The binder, a nanobody, covers a largely helical surface on the C-terminal domain of the Haemophilus Wadjet protein JetD, where leucines and aromatic side chains lie among polar and acidic ones. All structures and outcomes here come from computed models of the complex, and none is a measurement.

Target sequence: MLGAGYGWQALAEAKWLNQCEIYYWGNLDTHGFAILDRLRRHFPHTISFLMDEETLLNYPYFWSKESKPKIENLTLLTEDELQLYLALQYHQFGKNVRLEQEFIPFSVVKSAIEKMTNSKNQEKK

Starting nanobody: QVQLVESGGGLVQPGRSLRLSCAASGYISSKSIMAWYRQAPGKQRELVASILRDYPPNYADSVKGRFTISRDNGKNTVYLQMNSLKPEDTAVYYCNVPPPDYWGQGTQVTVSS

Computed backbone of the complex, before any changes:
Amino acid sequence: MLGAGYGWQALAEAKWLNQCEIYYWGNLDTHGFAILDRLRRHFPHTISFLMDEETLLNYPYFWSKESKPKIENLTLLTEDELQLYLALQYHQFGKNVRLEQEFIPFSVVKSAIEKMTNSKNQEKK
Amino acid sequence: QVQLVESGGGLVQPGRSLRLSCAASGYISSKSIMAWYRQAPGKQRELVASILRDYPPNYADSVKGRFTISRDNGKNTVYLQMNSLKPEDTAVYYCNVPPPDYWGQGTQVTVSS
């Protein structure tokens, strides 16, 4: 499932998604992690990609400012996701820093998707 | 459980310095953020400074260049060196370590002639 922002909430009621692998890619900002947390309330098996510290730090030229950062505690993030959410919240990379997903080159997105599917196939072997 | 205890506050004249300390009882991960907040009377609590691993520390614009945060992981302690203090720096200063959201009880800093 490849979505940005809050338009995906209608899909959260689709029970057939519980039978699928779900990958989430959102903006690297506090809102993106809040959406991931909310998505996991319905689909606990959701896996994020390109929402990590390495991705943020690889594209500093494209950083912009998030206009109303989330301040809430998020309880369904992994340890690494939570550390990055808190680092954004505490301005460790600058005040209200965000990386919008649209600025990540398509070739990088394609490679990340291929790595996830290849890792899954290798685990079956 | 972790308990945070701030110290080093007091009454000082403008232009002087104070050093705040926050000692943690219990384990604090070297990957944790350690931060200082302050709250002036009638105002919301605001982030003053934060430190994460080896990254450059973050500072609020109002204190940048005057305050320095540092961390001693061996002593489970975070410090705030406050130089060139102004009356506007008058507040209760709180130590904070998330996650979980641990807070100290605060130490009063008053800058007045």

Numbering is sequential along each chain and follows no antibody scheme. At the start, side chains from all three CDRs and the framework surround target Tyr90, while CDR2 also reaches target Gln92 and Glu53. Mutations are always in the binder, and each mutant is built on and compared with the working design, the best so far.

Ser50Ala/Tyr55Leu/Asn58Asp alters three CDR2 residues. Ser50 hydrogen-bonds to target Gln92, both Ser50 and Asn58 bond to the backbone of target Tyr90, and Tyr55 bonds to target Glu53 while resting against Leu57 and Phe93. Predicted affinity falls steeply, and no reliable complex emerges. Disturbing several hydrogen bonds together may be the cause.

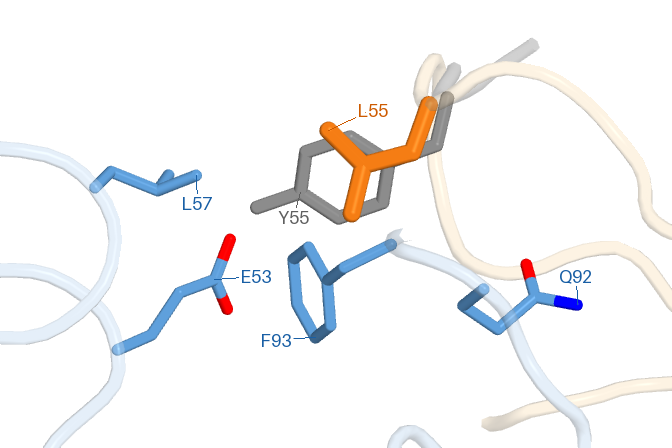
Tyr55Leu is shown by target Glu53, Leu57, Gln92 and Phe93, with the old side chain gray, the new one orange and the target blue. Each close-up shows one of several predicted models, with close polar atoms joined by dashes; the text follows the consensus of the predictions, so the two can differ.

Leu52Lys/Asp101Leu replaces a CDR2 leucine that lies against target Gln92 and bonds to it through the backbone, and a CDR3 aspartate that grazes target Tyr90. The mutant ranks far lower, with an uncertain placement. A partly buried charge at position 52 could be costly, though neither mutation is tested alone.

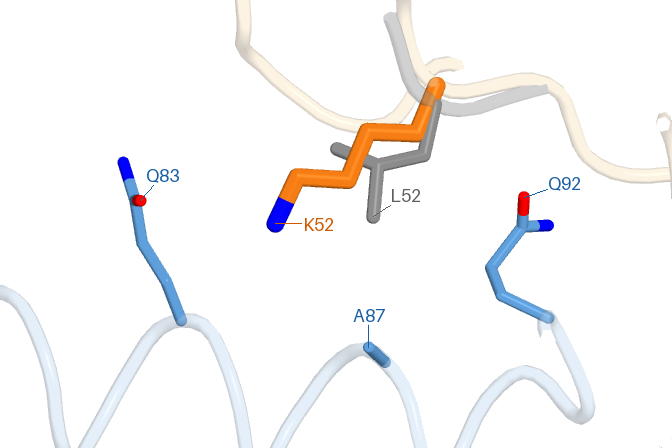
Leu52Lys is overlaid on the earlier pose, near target Gln83, Ala87 and Gln92.

In Leu52Phe/Tyr55Phe, the leucine beside target Gln92 becomes aromatic, and the tyrosine loses the hydroxyl that can bond to target Glu53. Predicted affinity is lower. The binding mode is unresolved, so crowding by the new ring at position 52 is only a possibility.

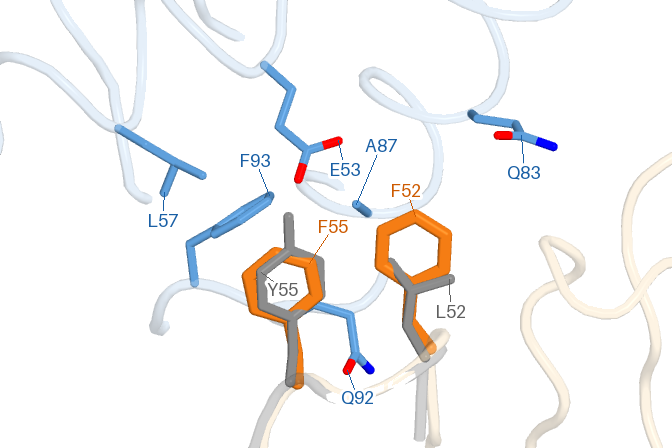
Leu52Phe and Tyr55Phe appear with target Glu53, Ala87, Gln92 and Phe93.

Pro56Asp changes a CDR2 proline that only brushes target Gln92. It is predicted to be harmful and yields no dependable structure. So marginal a contact explains little, but the rigid proline may help shape the loop.

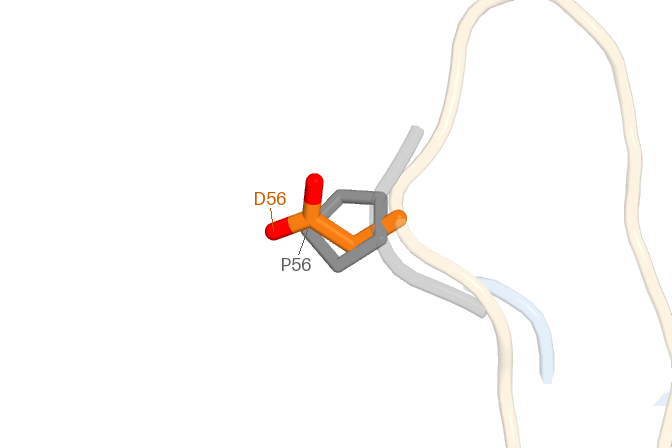
Pro56Asp is overlaid on the earlier pose, with no target residue close enough to draw.

Tyr55Phe/Pro98Lys removes the hydroxyl facing target Glu53 and replaces a CDR3 proline lying against target Leu86 and Tyr90. The pair is predicted to be harmless, with no real gain, and is not kept. Phe55 contacts target Gln92 and Phe93, Lys98 hydrogen-bonds to target Asn73 and Tyr90, and binder Lys31 forms a salt bridge with target Glu79. These gains may offset losses that include the backbone bond from binder Leu52 to target Gln92.

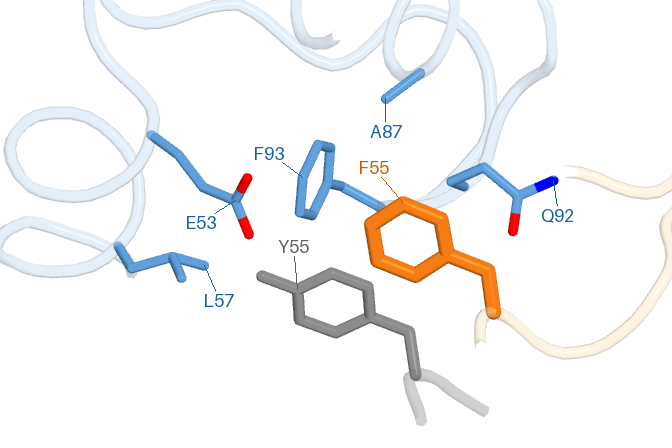
Tyr55Phe is seen among target Glu53, Leu57, Ala87, Gln92 and Phe93.

Ile33Phe/Asn96Tyr enlarges a CDR1 residue touching target Leu86 and Tyr90 and a CDR3 residue hydrogen-bonded to that tyrosine. The result is a predicted loss, without a trustworthy pose. Two added rings may leave too little room for the target's own.

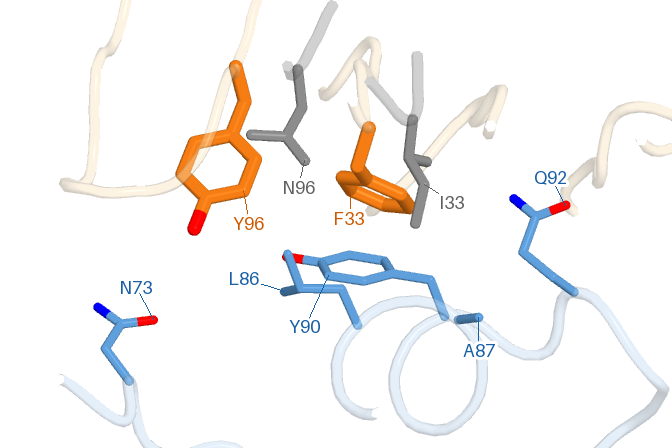
Ile33Phe and Asn96Tyr are drawn with target Asn73, Leu86 and Tyr90.

Ile51Leu/Tyr55Phe changes a CDR2 isoleucine that scarcely reaches target Gln92, along with the tyrosine bonded to target Glu53. Predicted affinity rises, and this becomes the working design. Leu51 remains peripheral, while Phe55 stays against target Glu53, Leu57 and Phe93 without the hydrogen bond. The ring thus seems to matter more than its hydroxyl, although the contacts do not explain the gain or assign it to either mutation.

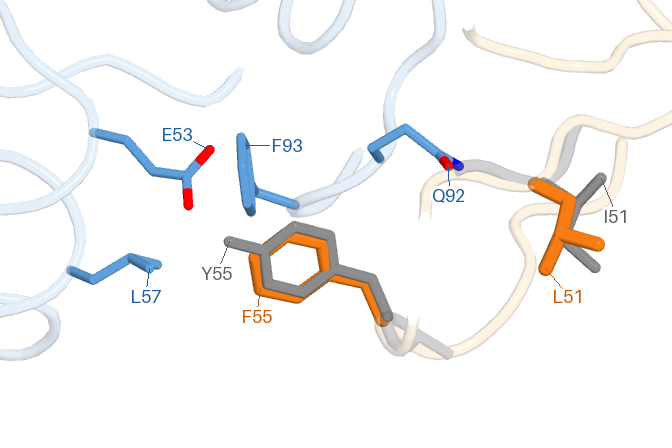
Ile51Leu and Tyr55Phe are shown with target Glu53, Leu57, Gln92 and Phe93.

Lys31Asn/Arg53Tyr removes two positive charges: Lys31 in CDR1 makes a backbone hydrogen bond with target Gln83, and Arg53 in CDR2 forms a salt bridge with target Glu53. This mutant ranks lower. Asn31 hardly touches target Glu79, Tyr53 settles on target Gln83 and Leu86, and binder Ser50 loses its bonds to target Tyr90 and Gln92. The new packing apparently fails to repay the lost polar interactions.

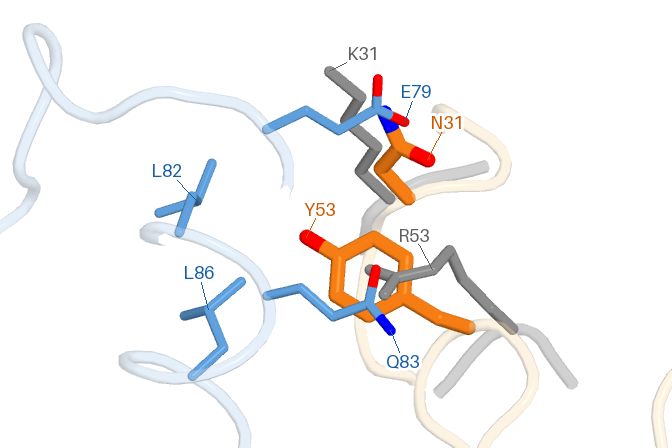
Lys31Asn and Arg53Tyr lie near target Glu79, Gln83 and Leu86, with the old binder overlaid on the new pose.

Ser50His/Phe55Arg/Pro98Tyr replaces the serine bonded to target Tyr90 and Gln92, the ring against target Leu57 and Phe93, and the proline on target Leu86 and Tyr90. Predicted affinity is much lower, and the binder cannot be placed reliably. Bulk beside the target tyrosine and charge on a hydrophobic patch are both plausible causes.

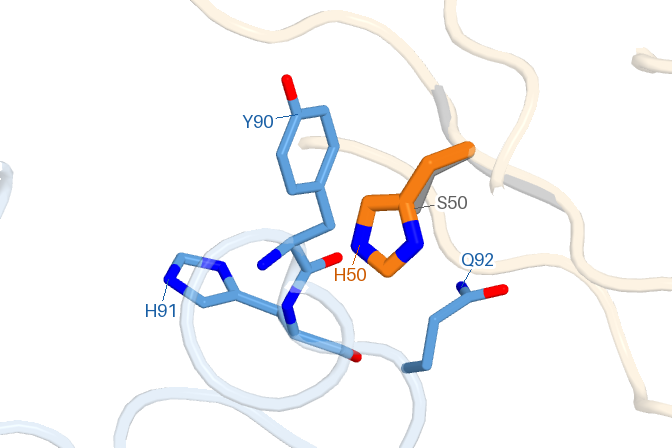
Ser50His is overlaid on the earlier pose, beside target Tyr90, His91 and Gln92.

Leu52Val shortens the residue that lies against target Gln92 and bonds to it through the backbone. A predicted loss follows. Val52 keeps the packing, but both it and binder Ser50 lose a hydrogen bond to that glutamine, and binder Phe55 moves off target Glu53 and Leu57. In this setting the branched valine seems to unsettle CDR2.

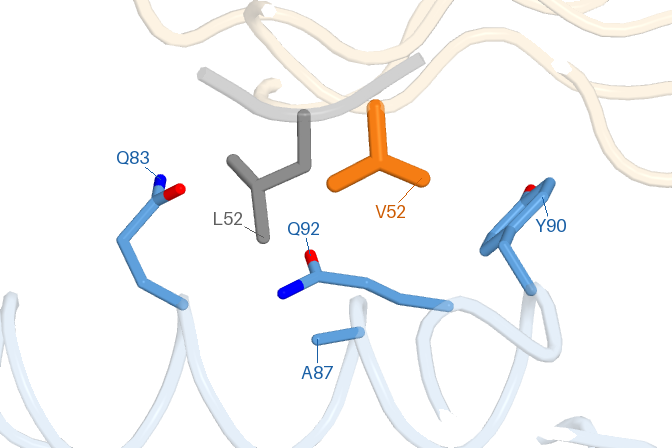
Leu52Val is drawn with target Gln83, Ala87, Tyr90 and Gln92.

Leu51Ile/Leu52Gly restores the original isoleucine at the fringe of target Gln92 and deletes the neighbouring side chain that rests on it. Predicted affinity falls, with no convincing complex. Glycine may leave a gap and loosen the loop, and the reversion may also contribute.

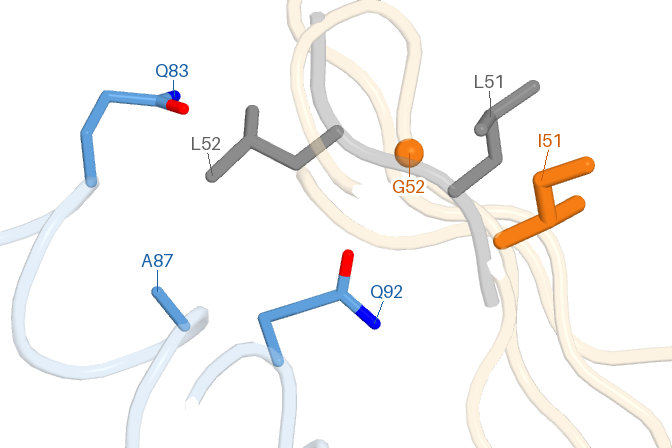
Leu51Ile and Leu52Gly appear with target Gln83, Ala87 and Gln92.

Pro98Arg/Pro99Ile exchanges two CDR3 prolines that together cover target Leu82, Leu86 and Tyr90. The pair is predicted to be very harmful, and its placement is uncertain. Since the mutant with Lys98 was tolerated, suspicion falls on losing Pro99 or both prolines at once, which could make the loop too flexible.

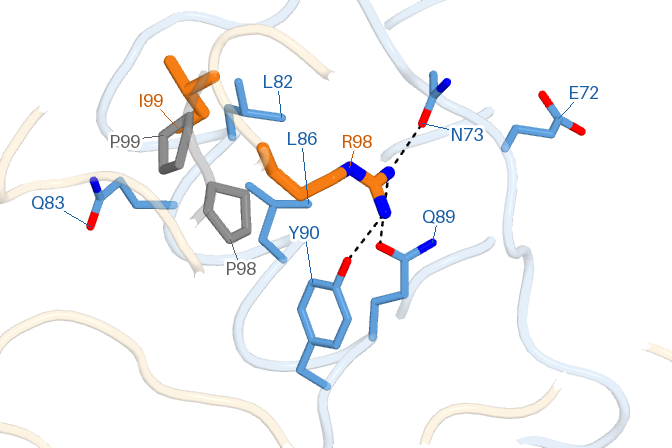
Pro98Arg and Pro99Ile are shown near target Asn73, Leu82, Leu86 and Tyr90.

Ile33Ser/Leu52Val/Pro98Arg changes both the isoleucine and the proline that contact target Leu86 and Tyr90, plus the leucine on target Gln92. Predicted affinity is higher, and all three mutations enter the working design. Ser33 and Arg98 lie against target Tyr90, and Val52 now meets target Leu86, Ala87 and Tyr90. Binder Lys31 pairs with target Glu79, while binder Arg53 gives up its salt bridge to target Glu53. Because Leu52Val alone ranked lower, its effect appears to depend on context; the smaller Ser33 may make room for it against the helix.

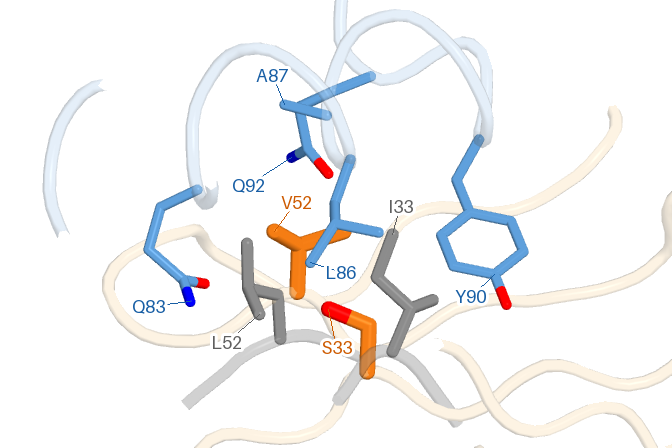
Ile33Ser and Leu52Val are seen with target Leu86, Ala87, Tyr90 and Gln92, the old binder overlaid on the new pose.

Asp54Gly removes a CDR2 side chain that has no stable contact with the target. It brings a predicted gain and is carried forward. Gly54 likewise makes no lasting contact, but its neighbour Phe55 now reaches target Leu84. Glycine may ease the turn that positions this ring, or help by removing negative charge near the target's glutamates.

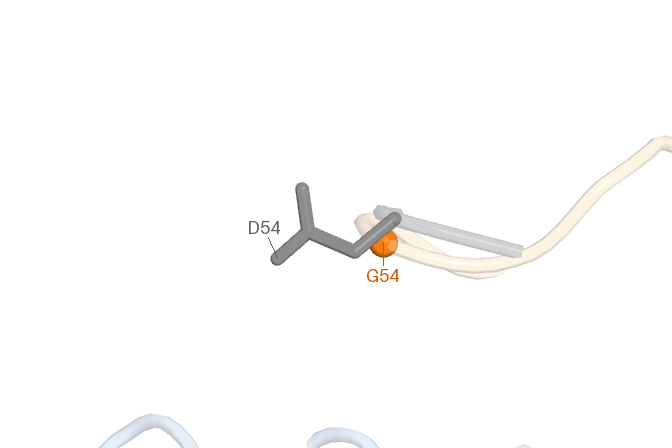
Asp54Gly is shown with no target residue near enough to draw.

Gly54Asp/Arg98Asn/Asp101Asn reverts the non-contacting glycine, shortens the arginine lying on target Ile71 and Tyr90, and neutralizes an aspartate that skims target Ile71. The mutant ranks far lower and has no reliable pose. It undoes a change predicted to help, and asparagine is probably too short to replace the arginine's packing.

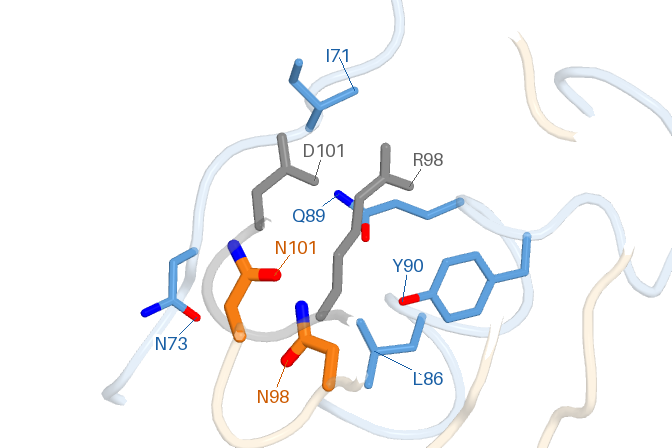
Arg98Asn and Asp101Asn are drawn with target Ile71, Asn73 and Tyr90.

Ser50Arg/Arg98Asn alters two residues touching target Tyr90, the second of which also contacts target Ile71. Predicted affinity falls sharply, leaving the binding mode undefined. Arginine may not fit the serine's space, and the short Asn98 may again cost packing.

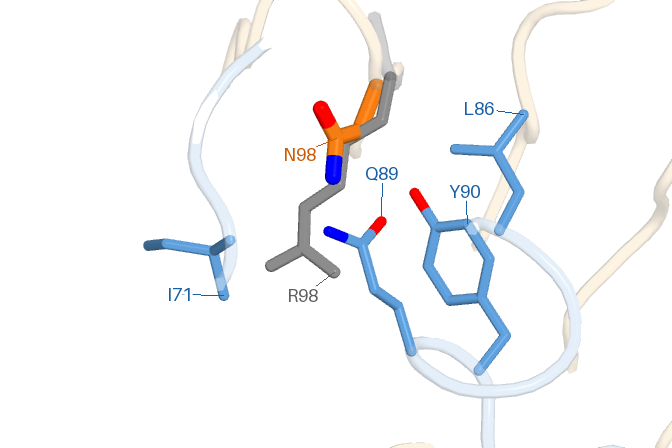
Arg98Asn is overlaid on the earlier pose, near target Ile71, Leu86, Gln89 and Tyr90.

The best design overall is Ile33Ser/Ile51Leu/Leu52Val/Asp54Gly/Tyr55Phe/Pro98Arg, which ranks far higher than the start and has a confidently modelled interface.

Its sequence is: QVQLVESGGGLVQPGRSLRLSCAASGYISSKSSMAWYRQAPGKQRELVASLVRGFPPNYADSVKGRFTISRDNGKNTVYLQMNSLKPEDTAVYYCNVRPPDYWGQGTQVTVSS

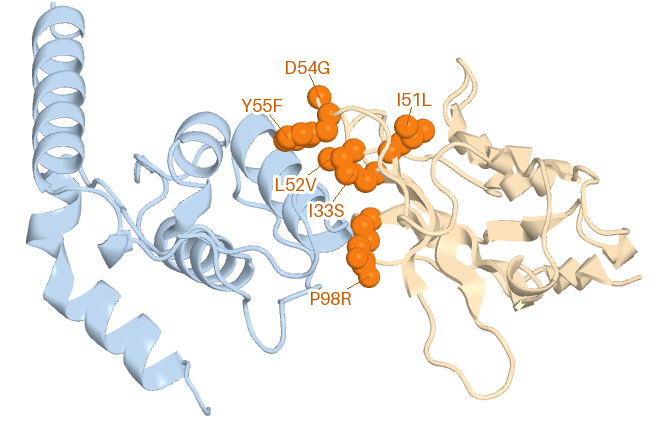
The whole final complex shows the target in pale blue, the binder in pale orange and the side chains that differ from the start as orange spheres.

The predictions favor a binder that encloses target Tyr90, using small side chains at positions 33, 35 and 50, framework Tyr37 and Leu47, a hydrogen bond from Asn96, and a long Arg98 that also reaches target Ile71. Along the target helix, they favor a compact hydrophobic residue at binder position 52 against Leu86 and Ala87, with valine preferred only alongside Ser33 and Arg98. Binder Phe55, preceded by glycine, covers target Leu84, Ala87 and Phe93. At the edges, binder Arg53 pairs with target Glu79, Asn58 bonds to the backbone of target Tyr90 and His91, and the two binder prolines Pro56 and Pro99 meet target Gln92 and Leu86, respectively.

The models disfavor aspartate at binder positions 54 and 56. On the weaker evidence of combined mutations, they also argue against bulk at 33, 50 and 96, lysine, phenylalanine or glycine at 52, a non-aromatic residue at 55, asparagine at 98, and removing both Pro98 and Pro99.